Designing a minibinder against a haloacid dehalogenase-like hydrolase

The site on this haloacid dehalogenase-like hydrolase from Actinomycetospora poses a mixed chemical problem. Small hydrophobic side chains lie among arginines, aspartates and hydroxyl groups, spread over a helix and nearby loops. A binder must cover the greasy parts without stranding the polar ones.

Target sequence: MTTPPFPAVVFDLDGTLTVSGTTRPAPGVVALVEALHARGVDLAVATSASTAVARRVLDDLGVRGCFASVAGRGIDGRYDGKDAVVGEALLGLGVTEAAPGTPMLGDGPGDMAAAVARGLVPVGVGWGGASEEALRAAGAVVVLRRPDELWSLGAS

Starting design, an 80-residue minibinder with two helices: MSKKKLKKLEKKMEKRGEKMLEYLAELIIKFLKNVDKALKEGDDESFYQVELSFIELLEIIEGFKKFFKERRKVRKEAKQ

Modelled complex:
Amino acid sequence: MTTPPFPAVVFDLDGTLTVSGTTRPAPGVVALVEALHARGVDLAVATSASTAVARRVLDDLGVRGCFASVAGRGIDGRYDGKDAVVGEALLGLGVTEAAPGTPMLGDGPGDMAAAVARGLVPVGVGWGGASEEALRAAGAVVVLRRPDELWSLGAS
Amino acid sequence: MSKKKLKKLEKKMEKRGEKMLEYLAELIIKFLKNVDKALKEGDDESFYQVELSFIELLEIIEGFKKFFKERRKVRKEAKQ
């Protein structure tokens, strides 16, 4: 039995797993999700979208079964910010705090701030909407140009 | 629970219901805009957006069902 490269990974949905403003998969992201899952990594989504919409999108991308946790806007429309939703995503993985080295991938400054607040490794994605400069200013320790660059973070 | 605390709780629930209704109105407008766009463009992505916005409408209806159950319990306690 080999050790997973990460204890878990938390993903934003829009602009990270999908092309921003659409429901199409970001290039290379499905392959990354499938490879992480195959290696025993616990996966979660933390999104401002409704949980039902997030689940439907993940089903249509063919990766719903890879995710142990999908956290989004509540059924009554409540949204208490990305920080709160990340907390819900972690609870869905069975933890109250992220294990050390758990990355959160996101395309916006809010994702980086939420990652920092919850003790996740803030990983910016360069294929989304925000500039590398904005992501780093918000706390990104690395900004990926392609999804498969994530493996370089786990190589240490 | 005191009569004063029950009245305050009922007021909080009324405010919550009002916010839920405002959100429902936003979702209805979003759905209608998506339908209008799908009728004009007729492509798979625009129709998919109609489906996603309809899912949001179904979700808020479930939210209202839970809200009404909770309000019914509070109203029963207020009558004791």
């Amino acid at each position: 039995m080999t050790t997973p490269p990460f204890p878990a990974v938390v993903f934003d949905l829009d602009g990270t797993l999908t092309v921003s403003g659409t429901t199409r998969p970001a290039p290379g992201v499905v392959a990354l999700v499938e490879a992480l899952h195959a290696r025993g990594v616990d996966l979660a989504v933390a999104t401002s979208a409704s949980t039902a919409v997030a689940r439907r999108v993940l089903d249509d991308l063919g990766v719903r079964g890879c995710f142990a946790s999908v956290a989004g806007r509540g059924i009554d429309g409540r949204y208490d910010g990305k920080d709160a939703v990340v907390g819900e995503a972690l609870l869905g993985l069975g933890v109250t705090e992220a294990a050390p080295g758990t990355p959160m991938l996101g395309d916006g400054p809010g994702d980086m701030a939420a990652a920092v607040a919850r003790g996740l490794v803030p990983v910016g994605v360069g294929w989304g909407g925000a500039s590398e400069e904005a992501l780093r200013a918000a706390g990104a320790v690395v900004v990926l140009r392609r999804p498969d660059e994530l493996w370089s973070l786990g190589a240490s | 629970m005191s009569k004063k605390k029950l009245k305050k709780l009922e007021k909080k629930m009324e405010k919550r219901g009002e916010k839920m209704l405002e959100y429902l109105a936003e979702l209805i407008i979003k759905f209608l805009k998506n339908v209008d766009k799908a009728l004009k463009e007729g492509d798979d992505e625009s129709f998919y957006q109609v489906e996603l916005s309809f899912i949001e409408l179904l979700e808020i209806i479930e939210g209202f069902k839970k809200f009404f159950k909770e309000r019914r319990k509070v109203r029963k306690e207020a009558k004791q």

Every structure and outcome here is an in silico prediction from a model's view of the interface, not a measurement. Swaps are always in the binder, and each candidate is compared with the working design, the best so far.

Candidate 1. In helix 2, E45 hydrogen-bonds to target T23 and E56 rests against target V53. What does E45→D/E56→L do? Result: The candidate is predicted to bind more weakly and is dropped. The model cannot place it reliably. A shorter acid may fall short of T23, or leucine may suit its polar surroundings poorly.

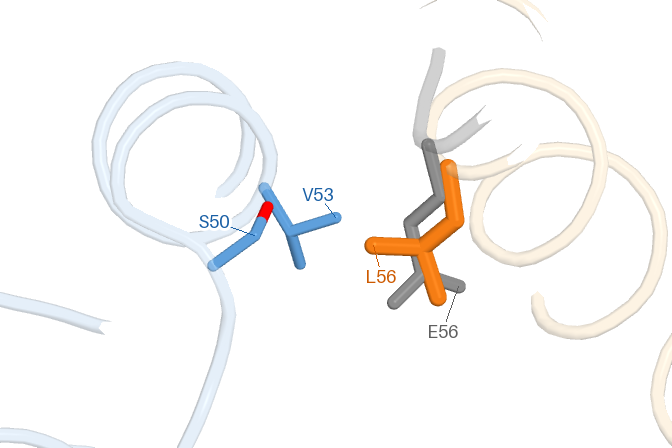
E56→L near target S50 and V53, with the old side chain in gray, the new one in orange and target residues in blue. Each close-up shows one of several predicted models, with close polar atoms joined by dashes; a bond that most other predictions lack is treated as absent in the text.

Candidate 2. E22 in helix 1 has no steady partner, while E56 touches target V53. How does E22→R/E56→Y fare? Result: A predicted loss, so the starting design stays. No dependable pose emerges. Both swaps make the binder more positive, which may be unhelpful at an arginine-rich site, but their effects cannot be separated.

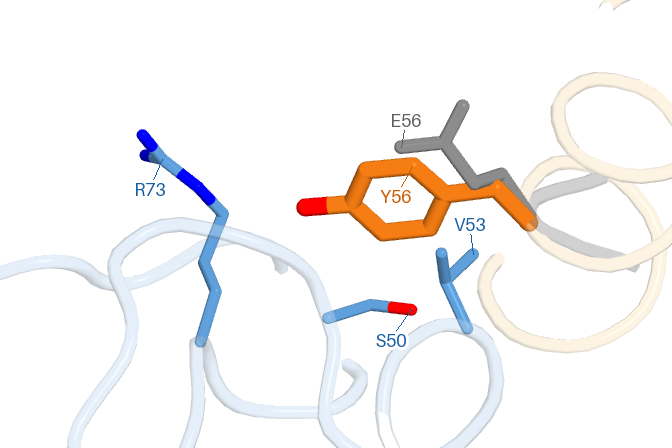
E56→Y with target S50, V53 and R73.

Candidate 3. M20 in helix 1 lies against target D76, and E59 in helix 2 hydrogen-bonds to target S50 and touches I75. What follows from M20→H/E59→G? Result: The modelled interaction gets weaker, and the pair is discarded. The pose is uncertain. Glycine cannot replace the side-chain bond to S50 and tends to loosen helices, though histidine may also contribute.

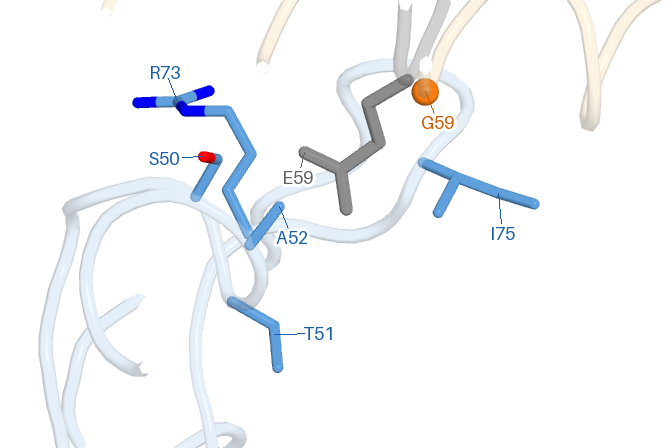
E59→G with target S50, A52 and I75.

Candidate 4. M20 touches target D76, and I55 in helix 2 nestles against target A52 and R56. What happens with M20→E/I55→E? Result: A large predicted loss leaves the working design unchanged. There is no trustworthy pose to inspect. Plausibly, one new acid is repelled by D76 while the other puts charge on a hydrophobic patch, despite the nearby arginine.

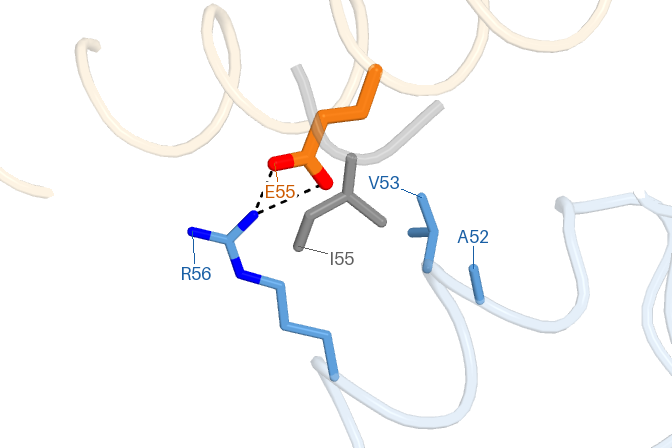
I55→E with target A52, V53 and R56.

Candidate 5. I55 covers target A52 and R56, while E59 meets target S50 and I75. What is the effect of I55→M/E59→Q? Result: Predicted binding is about the same, and neither swap is kept. M55 holds the old partners and adds target V53, and binder E45 now touches target T22. Q59 rests on target A52 without the S50 hydrogen bond. Extra packing may offset the lost polar contact.

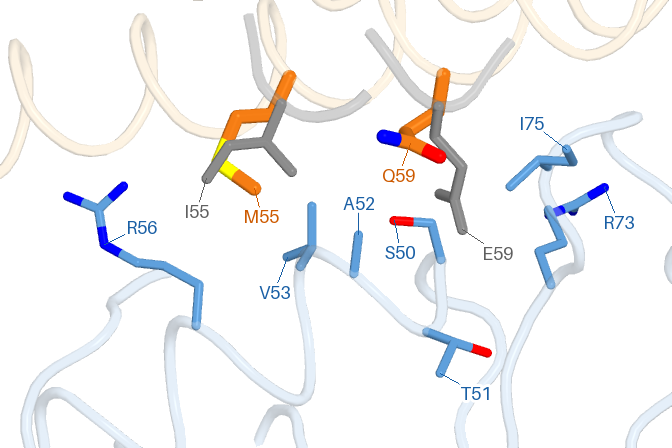
I55→M/E59→Q with target S50, A52, V53, R56 and I75.

Candidate 6. L27 in helix 1 makes no lasting target contact, and I60 in helix 2 leans on target D76. How does L27→G/I60→M compare? Result: It outperforms in silico and becomes the working design. M60 lies against target I75, a more natural partner for a hydrophobic chain, while G27 stays out of contact. Binder Y23 gains a hydrogen bond to target D80, E59 gains one to the backbone of target A52, and E56 leaves target V53. The pair may let the helices settle differently.

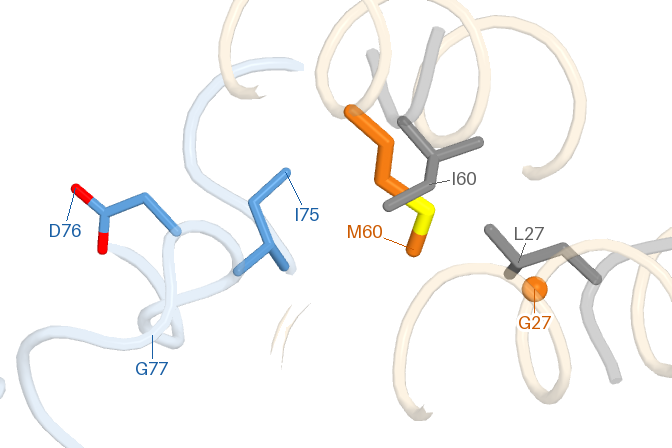
L27→G/I60→M with target I75, D76 and G77.

Candidate 7. I55 sits on target A52 and R56. E59 now hydrogen-bonds to target S50 and the A52 backbone, and touches A52 and I75. What comes of I55→L/E59→K? Result: The candidate is predicted to bind far more weakly and is set aside. Its placement is unresolved. Lysine cannot accept hydrogen bonds as glutamate does, making it the likelier culprit, although leucine's different branching could matter.

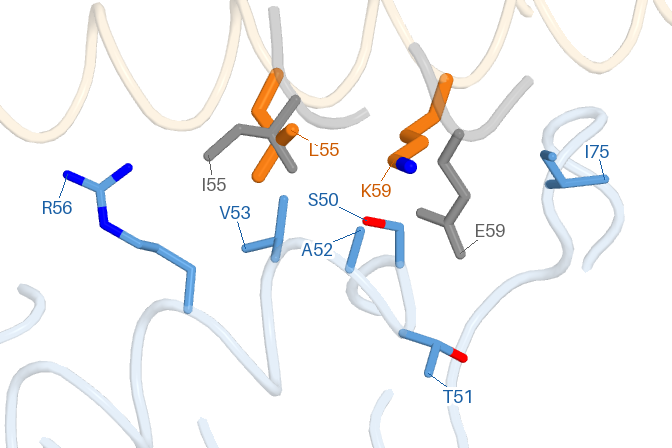
I55→L/E59→K with target S50, A52, R56 and I75.

Candidate 8. K30 in helix 1 sits near the like charge of target R73, while E56 now forms a salt bridge with that arginine and touches target S50. What does K30→R/E56→L bring? Result: It underperforms badly in silico, and the working design stands. No reliable pose is found. The swaps keep a positive charge near R73 and remove the acid that may have balanced it.

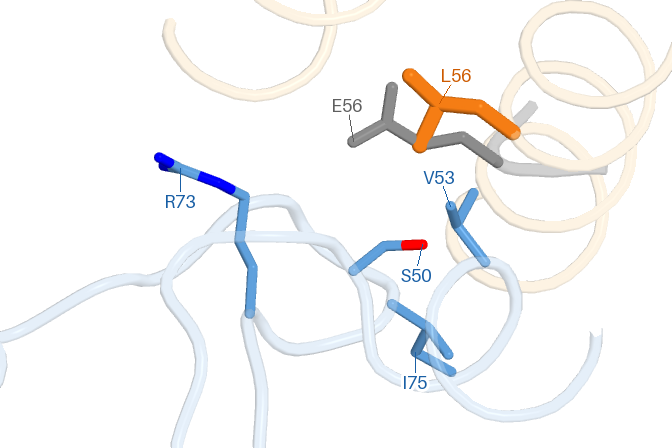
E56→L with target S50, V53, R73 and I75.

Candidate 9. Y48 in helix 2 rests on target T23 and hydrogen-bonds to target D60, while E59 bonds to target S50 and A52. What about Y48→H/E59→M? Result: The modelled interaction gets much weaker, so both swaps are dropped. The model settles on no clear arrangement. Histidine may be too short to reach D60, and methionine is a poor substitute for a hydrogen-bonding carboxylate.

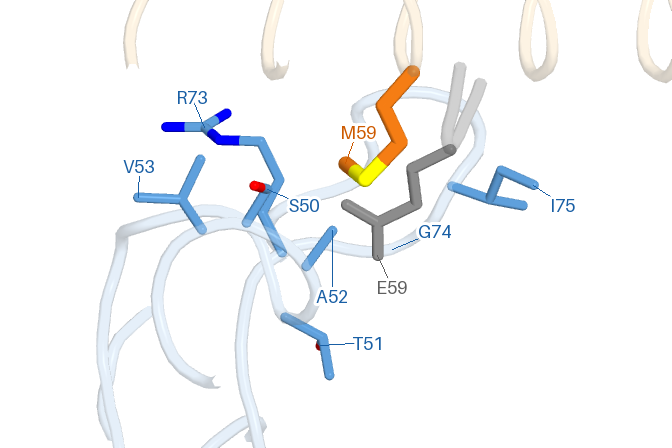
E59→M with target S50, A52 and I75.

Candidate 10. G17 in helix 1 and F47 and F54 in helix 2 have no steady target partners, while M60 touches target I75. How does G17→K/F47→L/F54→P/M60→I perform? Result: The predicted loss is large, and nothing carries forward. The pose is too uncertain to read. Proline in mid-helix probably distorts the main binding segment, but undoing the methionine swap or changing the other positions may also cost something.

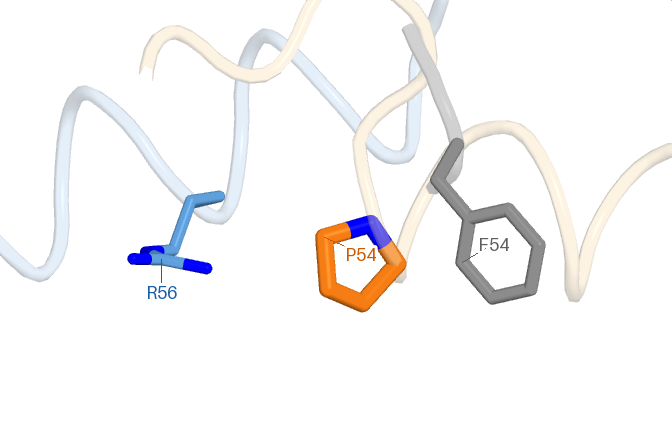
F54→P near target R56, with the variant laid onto the earlier design's pose.

Candidate 11. Y23 touches target I75 and hydrogen-bonds to D80. L52 lies on target V53, R56 and V57, I55 on target A52 and R56, and E56 meets target S50 and R73. What does Y23→F/L52→I/I55→R/E56→L do? Result: It is predicted to bind much more weakly and is discarded. No convincing pose appears. Possible causes include the missing hydroxyl, the missing acid, altered hydrophobic shape and a new arginine facing target R56.

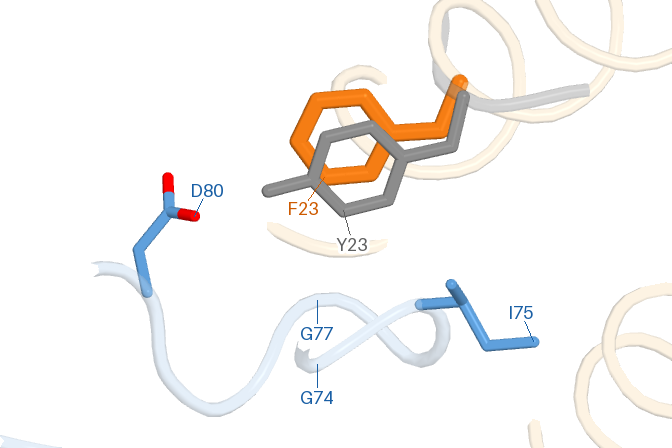
Y23→F near target I75 and D80, with the variant laid onto the earlier design's pose.

Candidate 12. Y23 meets target I75 and D80, and E59 bonds to target S50 and A52. Where does Y23→R/E59→H lead? Result: To a large predicted loss, leaving the working design in place. The model cannot position this candidate with confidence. Arginine could pair with D80 but would sit near target R73, and histidine probably cannot reproduce glutamate's hydrogen bonds.

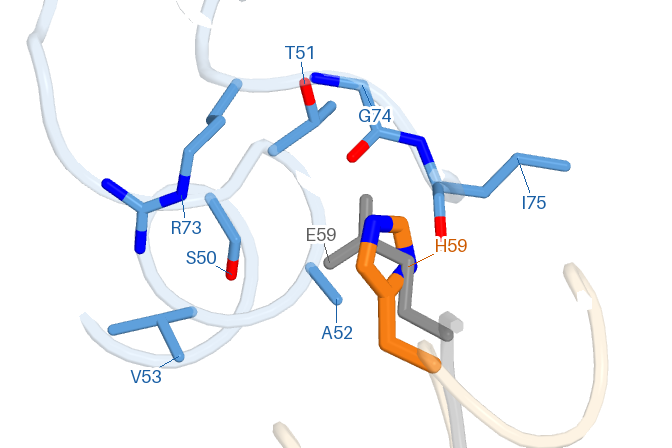
E59→H with target S50, A52, R73 and I75.

Candidate 13. Neither E18 in helix 1 nor D43 in the connecting loop contacts the target consistently. What is the effect of E18→K/D43→T? Result: A large predicted gain makes this the working design. Neither new residue has a steady target partner, so the contacts do not explain it. Removing two acids may influence the binder's fold or overall electrostatics.

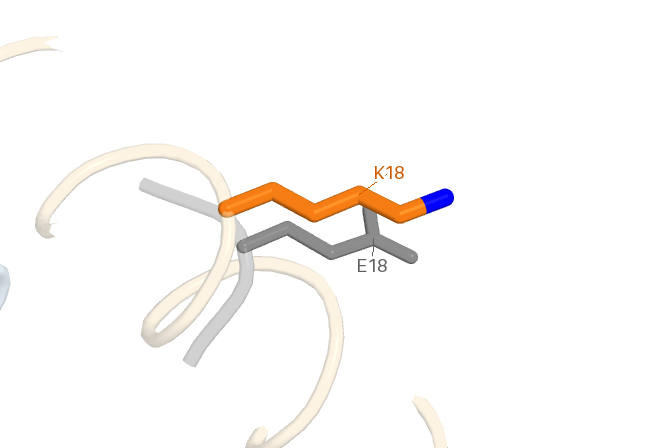
E18→K, with no target residue close enough to be drawn.

Candidate 14. E51 in helix 2 forms a salt bridge with target R56, and K79 near the binder's end has no steady partner. How does E51→D/K79→G fare? Result: The modelled interaction becomes far weaker, and the pair is dropped. D51 keeps the salt bridge and G79 remains out of contact. Binder E59 loses a hydrogen bond to the backbone of target T51, and K30 moves away from target R73. The shorter acid may pull the helix out of position, though these changes hardly explain so large a loss.

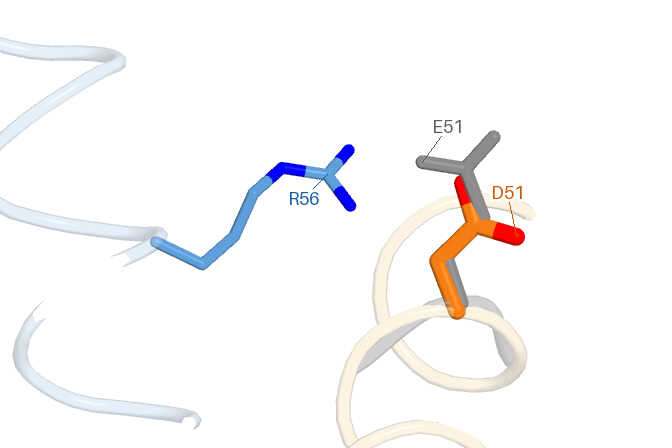
E51→D with target R56.

Candidate 15. N34 in helix 1 has no lasting target contact, while E56 touches target S50 and pairs with R73. What happens with N34→D/E56→Y? Result: It underperforms in silico and is not kept. D34 finds no partner, and Y56 stays on S50 with a hydrogen bond to R73. Binder R16 trades its contacts with target G77, R78 and the D76 backbone for packing and a salt bridge with D76, which binder K19 also touches. Losing the R73 salt bridge or shifting these loop contacts may be responsible.

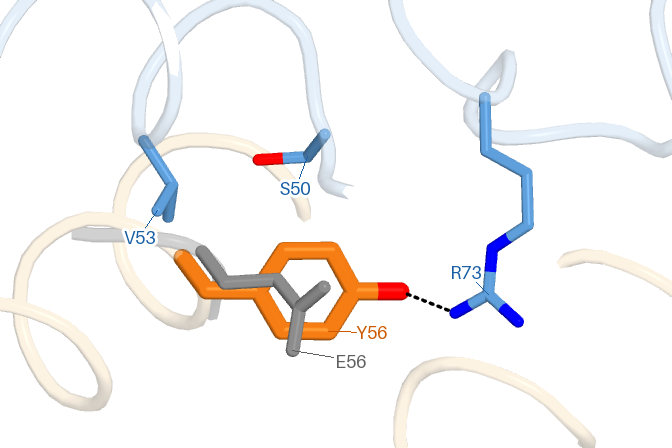
E56→Y with target S50, V53 and R73.

Candidate 16. G17 and F31 in helix 1 and G63 in helix 2 lack steady target partners, and E56 meets target S50 and R73. What follows from G17→L/F31→Y/E56→Y/G63→I? Result: The candidate is predicted to bind more tightly, and all four swaps are kept. Y56 lies on target S50 and I75, and I63 reaches target I75 and D76, while L17 and Y31 stay out of contact. Target R73 gains a salt bridge with binder E26 and packing from Y23, and is no longer close to K30. Fuller cover of I75 and firmer helices may both help. Tyrosine at 56 appeared in two predicted losses, so its value may depend on its companions.

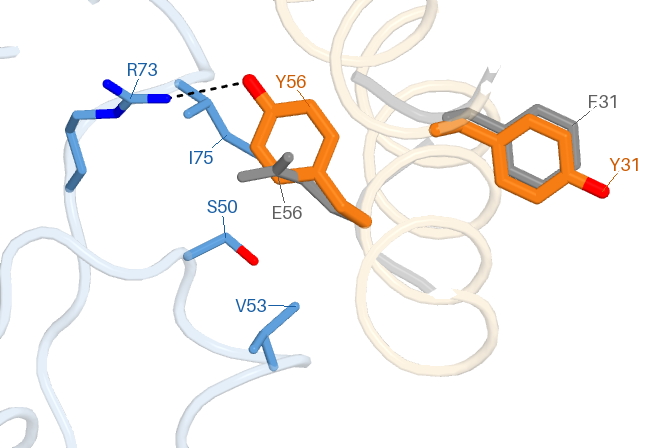
F31→Y/E56→Y with target S50, V53, R73 and I75.

Candidate 16 is the best overall, with a confidently modelled interface and far stronger predicted binding than the start. It carries G17→L/E18→K/L27→G/F31→Y/D43→T/E56→Y/I60→M/G63→I.

Final design: MSKKKLKKLEKKMEKRLKKMLEYLAEGIIKYLKNVDKALKEGTDESFYQVELSFIYLLEMIEIFKKFFKERRKVRKEAKQ

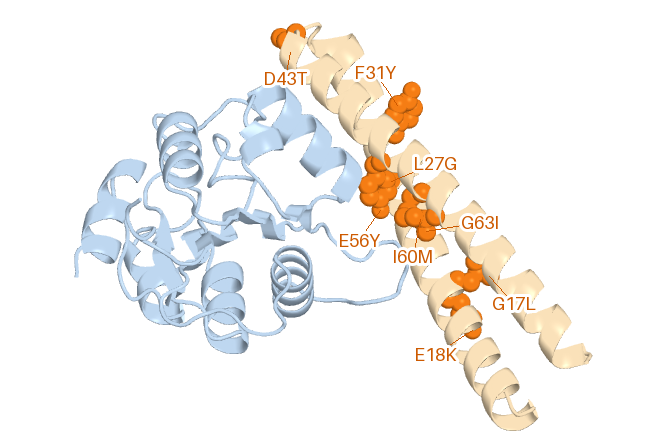
The whole final complex, with the target in pale blue, the binder in pale orange and side chains that differ from the start as orange spheres.

The predictions favor hydrophobic cover for two target patches: binder L52 and I55 over A52, V53 and V57, and binder Y23, Y56, M60 and I63 around I75. Methionine also appears tolerable at binder position 55. Binder R16, K19 and M20 line the target loop from D76 to R78.

They also favor well-placed polar partners. Binder Y48 hydrogen-bonds to target D60, and E59 to target S50 and the T51 and A52 backbone, with glutamine the only replacement at 59 seen without a predicted loss. Binder glutamates 51, 26 and 70 pair with target R56, R73 and R78, respectively.

Because swaps always come in groups, the cautions are inferences. The predictions argue against charge at binder position 55, leucine at 56, losing the hydrogen-bond acceptor at 59, shortening E51 and placing proline within helix 2. Positions away from the interface deserve attention too, since a large predicted gain comes from swaps with no steady target contact.